User: The target is a G3E family GTPase from Nostocales.

Target sequence: MNIPKITVVAGLAGAGKTTWITQQIACSDNTTSNILYFSPGTGNVPIDQTRIKSEYPTVKVFGDGQEVEFLNQLSTADAVYIELGFYLELNAITPILDNLSYRAIAQGAAPYRNIAILPPHLQDYEYHTWAEEIKPGAAIDISITPTQLWRVPTTGQVIDEDSLHEFCYEITHGAYGQVSRAKAIFDVADGRSLYADFTLGVPATDC

Starting minibinder: QEKYFEIEIPKGEIKKFKKKLKEKSEELKKELKELIKKSKDEGGDDIKEIKNYIASMKLKLLIIRNFLKKI

None of these binders has been made or tested, so all structures and outcomes are predictions.

What does Lys3→His + Phe5→Met do to the binder? Lys3 forms a salt bridge with target Asp187, and Phe5 sits among target Phe167, Ile171, Ala184 and Phe186.

Advisor: Predicted affinity is about unchanged, so the starting sequence remains the working design. His3 hydrogen-bonds to target Asp187 and adds backbone pairing with Thr155, while Met5 loses target Ile171 and Phe186. A gain may be offsetting a loss.

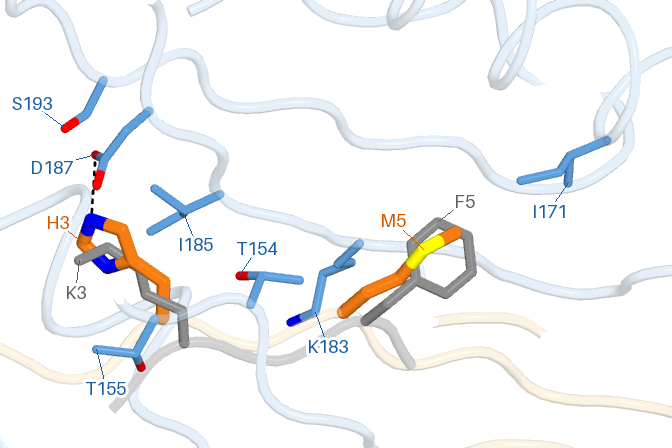
Lys3→His + Phe5→Met near target Thr155, Ile171 and Asp187, with old side chains gray, new ones orange and target residues blue. The close-ups each come from a single predicted structure, whose polar contacts are dashed; the discussion ignores those that don't recur across predictions.

User: And Phe5→Trp + Ile71→Leu? Phe5 points from the binder's strand into that hydrophobic pocket, and the terminal Ile71 touches target Trp150.

Advisor: The modelled interface deteriorates. Trp5 keeps the pocket contacts and also reaches target Leu164 and Cys168, while Leu71 still meets target Trp150. The larger ring may crowd the pocket, though neither change is isolated.

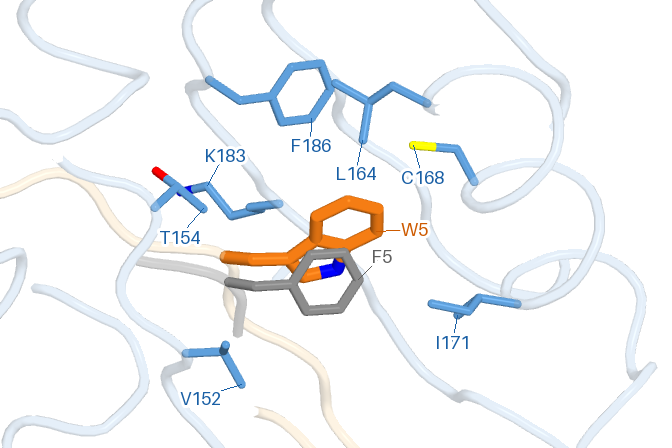
Phe5→Trp among target Leu164, Cys168, Ile171 and Phe186.

User: What about Lys3→Arg + Ser56→Asp? Lys3 pairs with target Asp187, and Ser56, in the second helix, touches target Ile159 and hydrogen-bonds to Asp160.

Advisor: Predicted affinity holds about level, and the working design stays. Arg3 keeps the salt bridge and adds a hydrogen bond to target Ser193. Asp56 trades its partners for target Ser163, so new contacts may compensate for old ones.

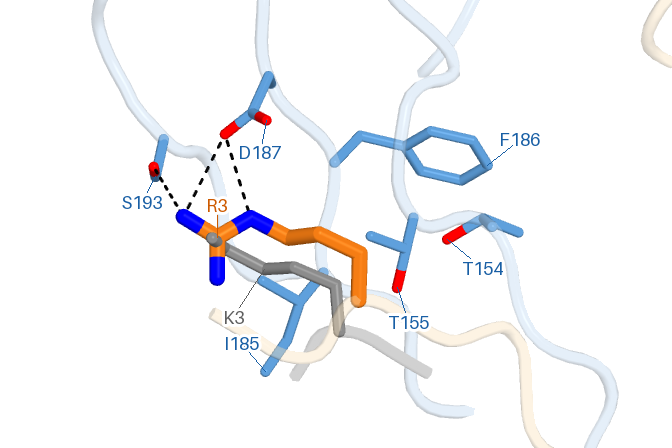
Lys3→Arg beside target Ile185, Asp187 and Ser193.

User: How does Ile63→Val + Phe67→Tyr fare? From the second helix, Ile63 touches target Val152, Thr154, Phe167 and Phe186, and Phe67 touches target Trp150 and Val152.

Advisor: This variant is expected to be a weaker binder. Its placement is too uncertain to describe contacts. A shorter side chain and an added hydroxyl could each suit this largely hydrophobic surface less well.

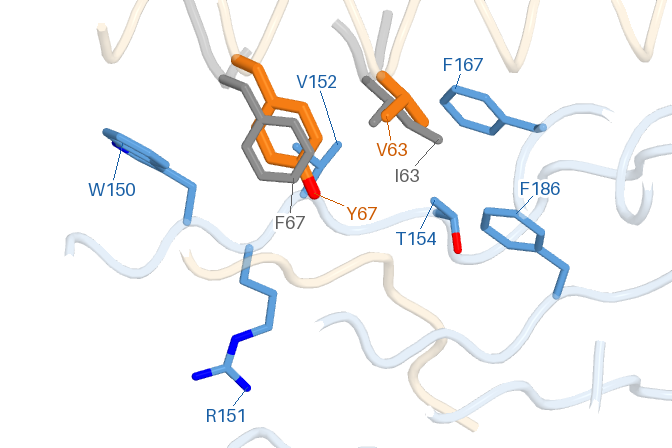
Ile63→Val + Phe67→Tyr near target Trp150, Val152 and Phe186.

User: What happens with Glu6→Pro + Lys11→Arg? Glu6 forms a salt bridge with target Arg151 and pairs with the backbone of Lys183. Lys11 bonds through its backbone to target Pro146.

Advisor: Predicted affinity decreases sharply, and no reliable bound structure emerges. Proline is the likelier cause, because it lacks the backbone NH used in strand pairing, but Arg11 could contribute.

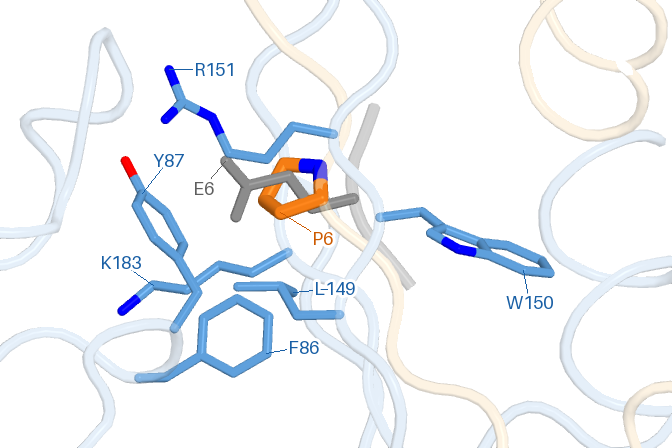
Glu6→Pro beside target Leu149, Arg151 and Lys183.

User: And Lys3→Glu + Lys11→Glu? These lysines contact target Asp187 and Pro146, respectively.

Advisor: A weaker binder is expected. The model cannot place it with confidence, but Glu3 would plausibly turn attraction to target Asp187 into repulsion.

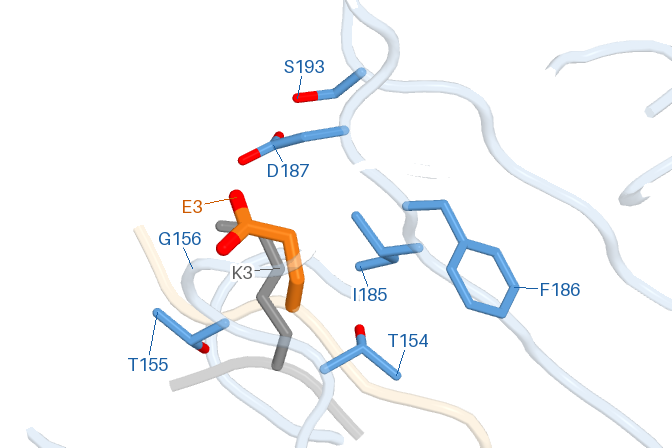
Lys3→Glu near target Thr154, Thr155 and Asp187.

User: What of Pro10→Leu + Lys60→Glu? Pro10 only grazes the target around Pro146, while Lys60 forms salt bridges with target Glu166 and Glu170.

Advisor: Predicted affinity decreases, again without a trustworthy structure. Putting a negative charge beside two target glutamates is a likely cost, although losing the proline may also matter.

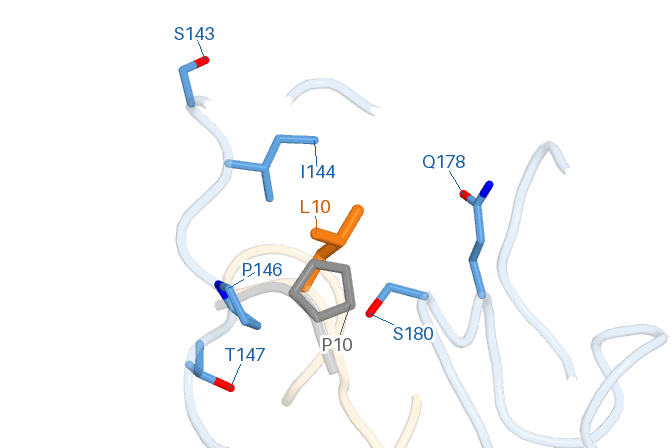
Pro10→Leu near target Pro146, Thr147 and Gln178.

User: How about Glu6→His + Ala55→Gln? Glu6 lies against target Leu149 and Arg151, and Ala55 just brushes target Val158.

Advisor: The modelled interface improves, and this variant becomes the working design. His6 gives up the salt bridge but keeps the backbone pairing and adds packing against target Val45, Ile47 and Lys183. Gln55 makes little contact, so the broader packing may explain the gain, though the changes are not separated.

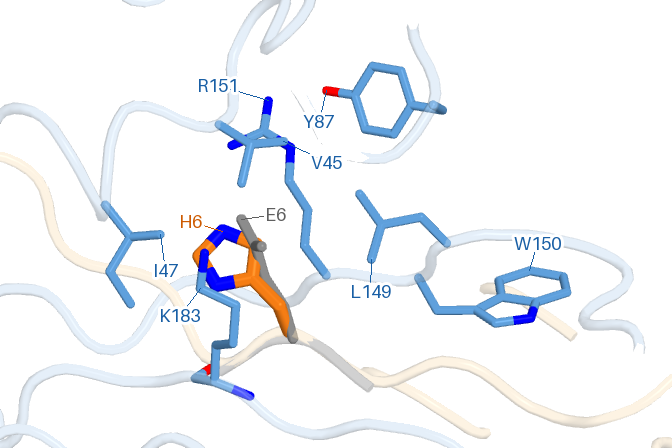
Glu6→His among target Val45, Ile47, Arg151 and Lys183.

User: What does His6→Asp + Phe67→Leu do? His6 has those contacts, and Phe67 now rests on target Trp150, Arg151 and Val152.

Advisor: Predicted affinity increases, so both changes join Gln55 in the working design. Asp6 loses the broad packing but restores the salt bridge to target Arg151. Leu67 retains target Trp150 and Val152, and binder Phe17 now reaches that tryptophan too. Charge pairing, a better hydrophobic fit or both could be responsible.

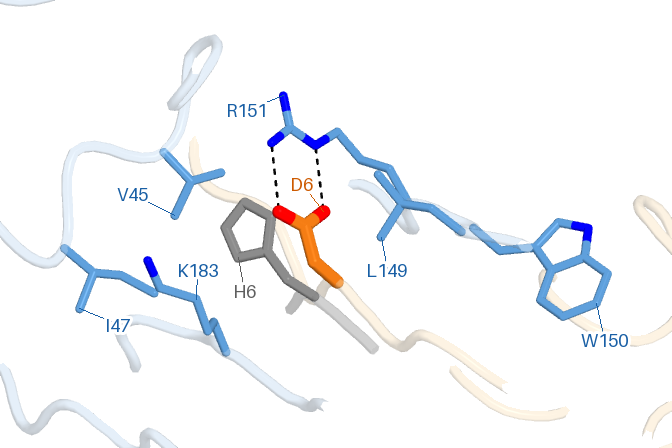
His6→Asp beside target Leu149, Arg151 and Lys183.

User: And Glu2→Gln + Phe5→Met? Glu2, in the opening loop, hardly contacts target Thr155, while Phe5 fills the hydrophobic pocket.

Advisor: The modelled interface deteriorates. Met5 loses target Ile171 and Phe186, and binder Phe17 leaves target Trp150. Poorer pocket filling is plausible, though methionine is tolerated alongside His3 in the starting design.

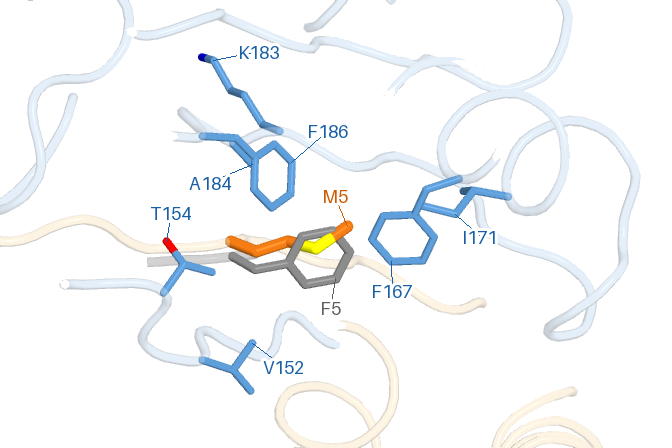
Phe5→Met among target Phe167, Ile171 and Phe186.

User: What about Phe5→Leu + Lys70→Arg? Phe5 reaches target Ile171 and Phe186, and Lys70 leans on target Trp150.

Advisor: This is expected to be a much weaker binder. Leu5 misses both of those pocket residues, and Arg70 replaces packing on the tryptophan with a backbone hydrogen bond. Lost hydrophobic contact at either site could account for it.

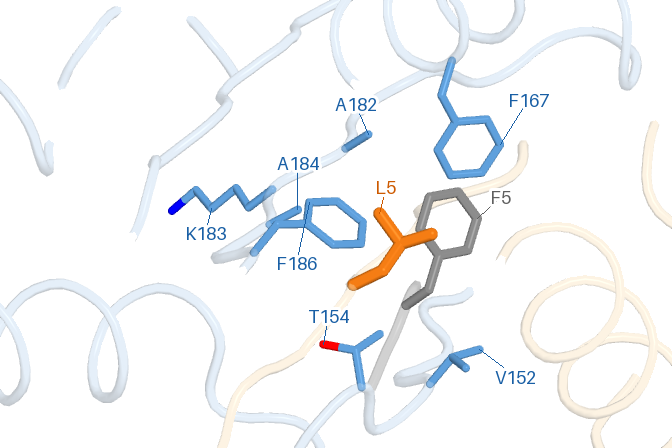
Phe5→Leu near target Phe167, Ala184 and Phe186.

User: How does Glu2→Gln + Ile71→Asn fare? Glu2 skims target Thr155, and Ile71 rests against target Trp150.

Advisor: Predicted affinity decreases. Gln2 stays peripheral, Asn71 finds no lasting contact, and binder Ile63 loses target Val152. A polar residue probably covers the tryptophan poorly, but both variants carrying Gln2 lose ground, so it may share the blame.

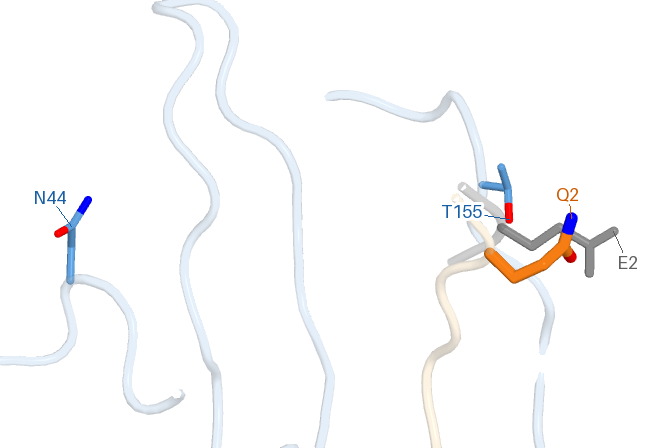
Glu2→Gln near target Asn44 and Thr155.

User: What happens with Ile7→Val + Glu8→His? Both pair with target strands. Ile7 also touches target Val179, while Glu8 hydrogen-bonds to target Thr147 and lies against Arg181.

Advisor: The modelled interface deteriorates greatly. Backbone pairing survives and Val7 touches target Trp150 and Val179, but His8 loses the bond to target Thr147. That loss, and removing a negative charge near the arginine, may contribute, though the contacts do not clearly explain so large a drop.

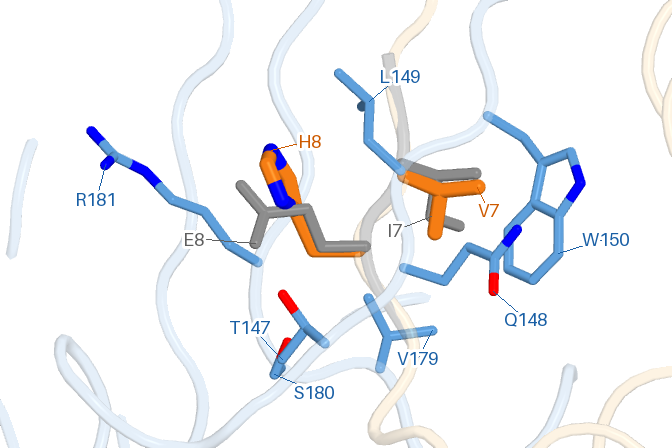
Ile7→Val + Glu8→His beside target Thr147, Val179 and Arg181.

User: And Gln1→Ser + Ser56→Ala? Gln1 scarcely meets target Thr155, and Ser56 contacts target Ile159 and Asp160.

Advisor: Predicted affinity is essentially the same, and neither change is kept. Ala56 still touches target Ile159 but loses the hydrogen bonds to Asp160, suggesting that they add little.

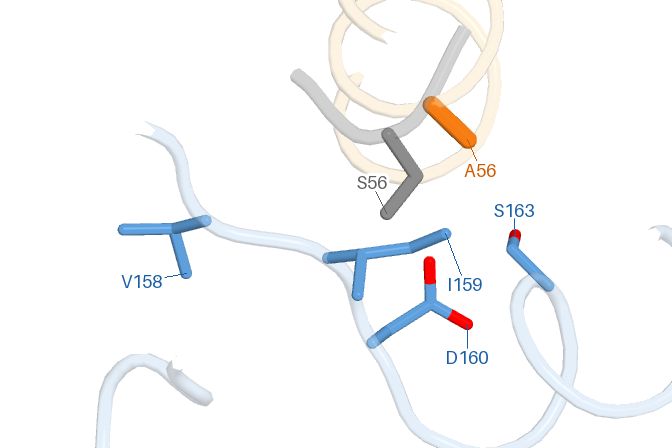
Ser56→Ala beside target Ile159 and Asp160.

User: What of Phe5→Met + Leu62→Lys? Phe5 occupies the pocket, and Leu62 sits at the margin by target Val152, Pro153 and Gln157.

Advisor: Predicted affinity decreases steeply. Met5 again loses target Ile171 and Phe186. Lys62 meets target Gln157, while binder Leu59 and Ile63 lose target Thr154, so a shifted helix may compound an underfilled pocket.

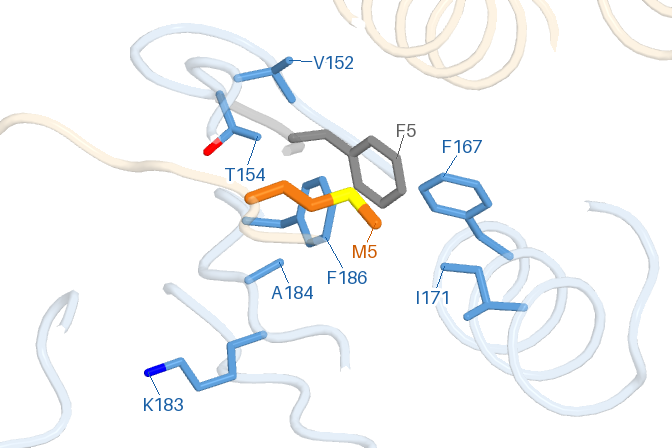
Phe5→Met near target Thr154, Ile171 and Phe186.

User: How about Phe5→Met + Glu8→Asn? Phe5 has its pocket contacts, and Glu8 meets target Thr147 and Arg181.

Advisor: The variant is expected to bind more weakly. Asn8 keeps a hydrogen bond to target Thr147 and adds one to target Tyr87, while Met5 shows the same pocket losses. The extra bond apparently cannot make up for the missing ring, the missing charge or both.

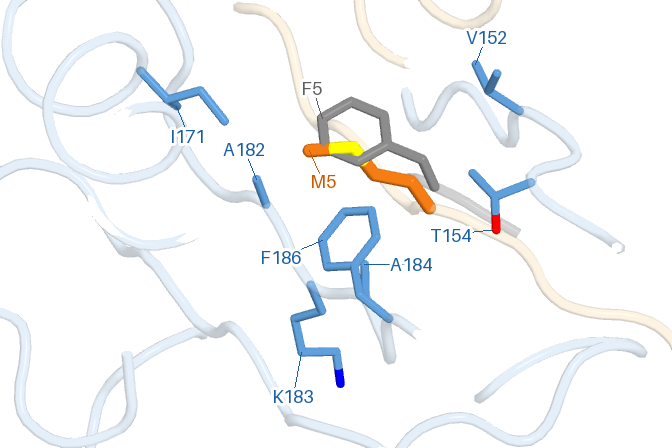
Phe5→Met among target Ile171, Ala184 and Phe186.

User: What does Phe17→Asn + Lys60→Leu do? Phe17, in the first helix, touches target Trp150 and Tyr176. Lys60 touches target Phe167 and pairs with Glu170.

Advisor: The modelled interface deteriorates. Asn17 trades aromatic packing for hydrogen bonds to the target backbone at Tyr176 and Gln178. Leu60 contacts target Ile159 and Phe167 but forms no salt bridge. Either exchange could be unfavorable.

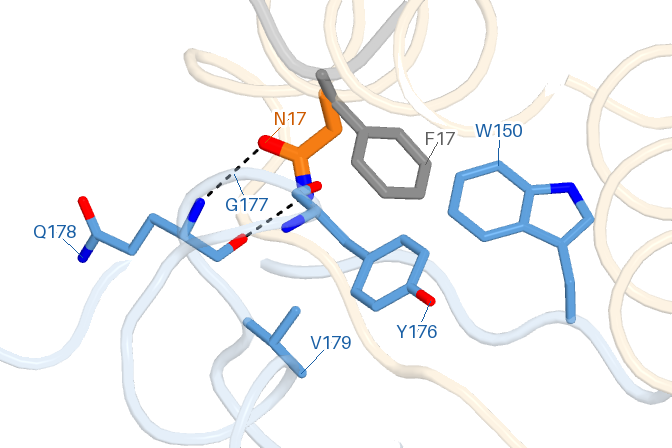
Phe17→Asn near target Trp150, Tyr176 and Gln178.

User: And Phe5→Tyr + Lys60→Phe? Both old residues touch target Phe167, and Lys60 also pairs with target Glu170.

Advisor: A far weaker binder is predicted. Tyr5 keeps the pocket contacts, while Phe60 lies against target Ile159, Ser163 and Phe167 without the salt bridge. Burying a hydroxyl and losing the charge pair are both plausible costs.

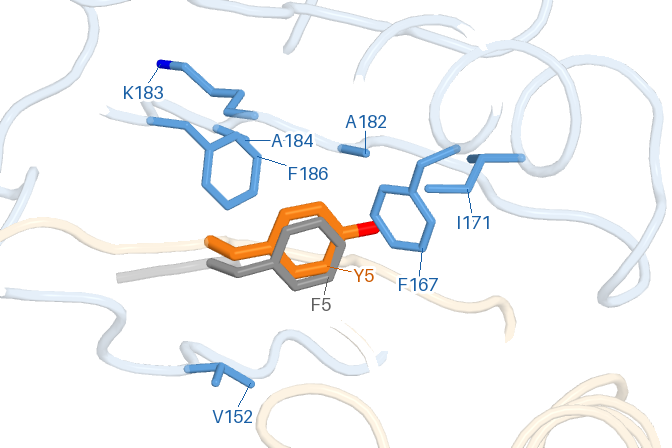
Phe5→Tyr among target Phe167, Ile171, Ala184 and Phe186.

User: Which design comes out best overall?

Advisor: It is the working design carrying Glu6→Asp + Ala55→Gln + Phe67→Leu. Its interface is confidently modelled, and it is expected to be a much stronger binder than the start.

Final sequence: QEKYFDIEIPKGEIKKFKKKLKEKSEELKKELKELIKKSKDEGGDDIKEIKNYIQSMKLKLLIIRNLLKKI

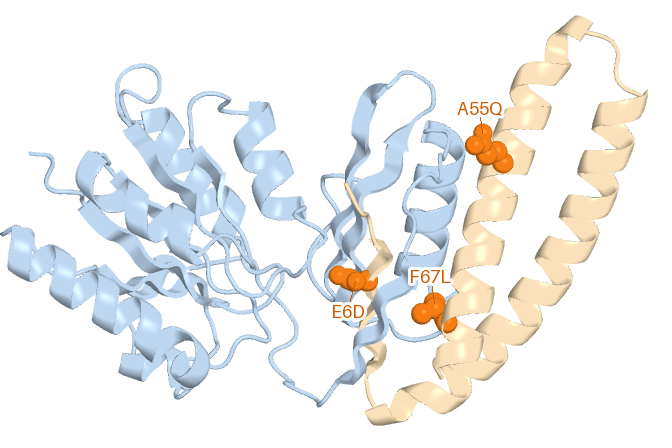
The final complex, with the target pale blue, the binder pale orange and side chains that differ from the start as orange spheres.

User: What does this target want from a binder?

Advisor: The predictions favor a binder strand, around positions 5 to 9, that pairs with the target backbone along Gln148 to Val152 on one side and Ser180 to Lys183 on the other. Because changes come in pairs, individual preferences are inferred: phenylalanine at 5 for the hydrophobic pocket, aspartate at 6 facing target Arg151, isoleucine at 7, and glutamate at 8 by target Thr147 and Arg181.

Beyond the strand, they favor hydrophobic binder residues, namely Phe17, Ile63, Leu67 and Ile71, over the surface formed by target Trp150, Val152, Tyr176 and Phe186. Position 3 suits a positive or hydrogen-donating side chain near target Asp187, and position 60 a lysine near target Glu170. Positions 1 and 56 appear tolerant.

The predictions disfavor variants with proline in mid-strand, acidic residues at 3 or 60, or polar residues at 17 or 71, and no variant replacing Phe5 comes out ahead.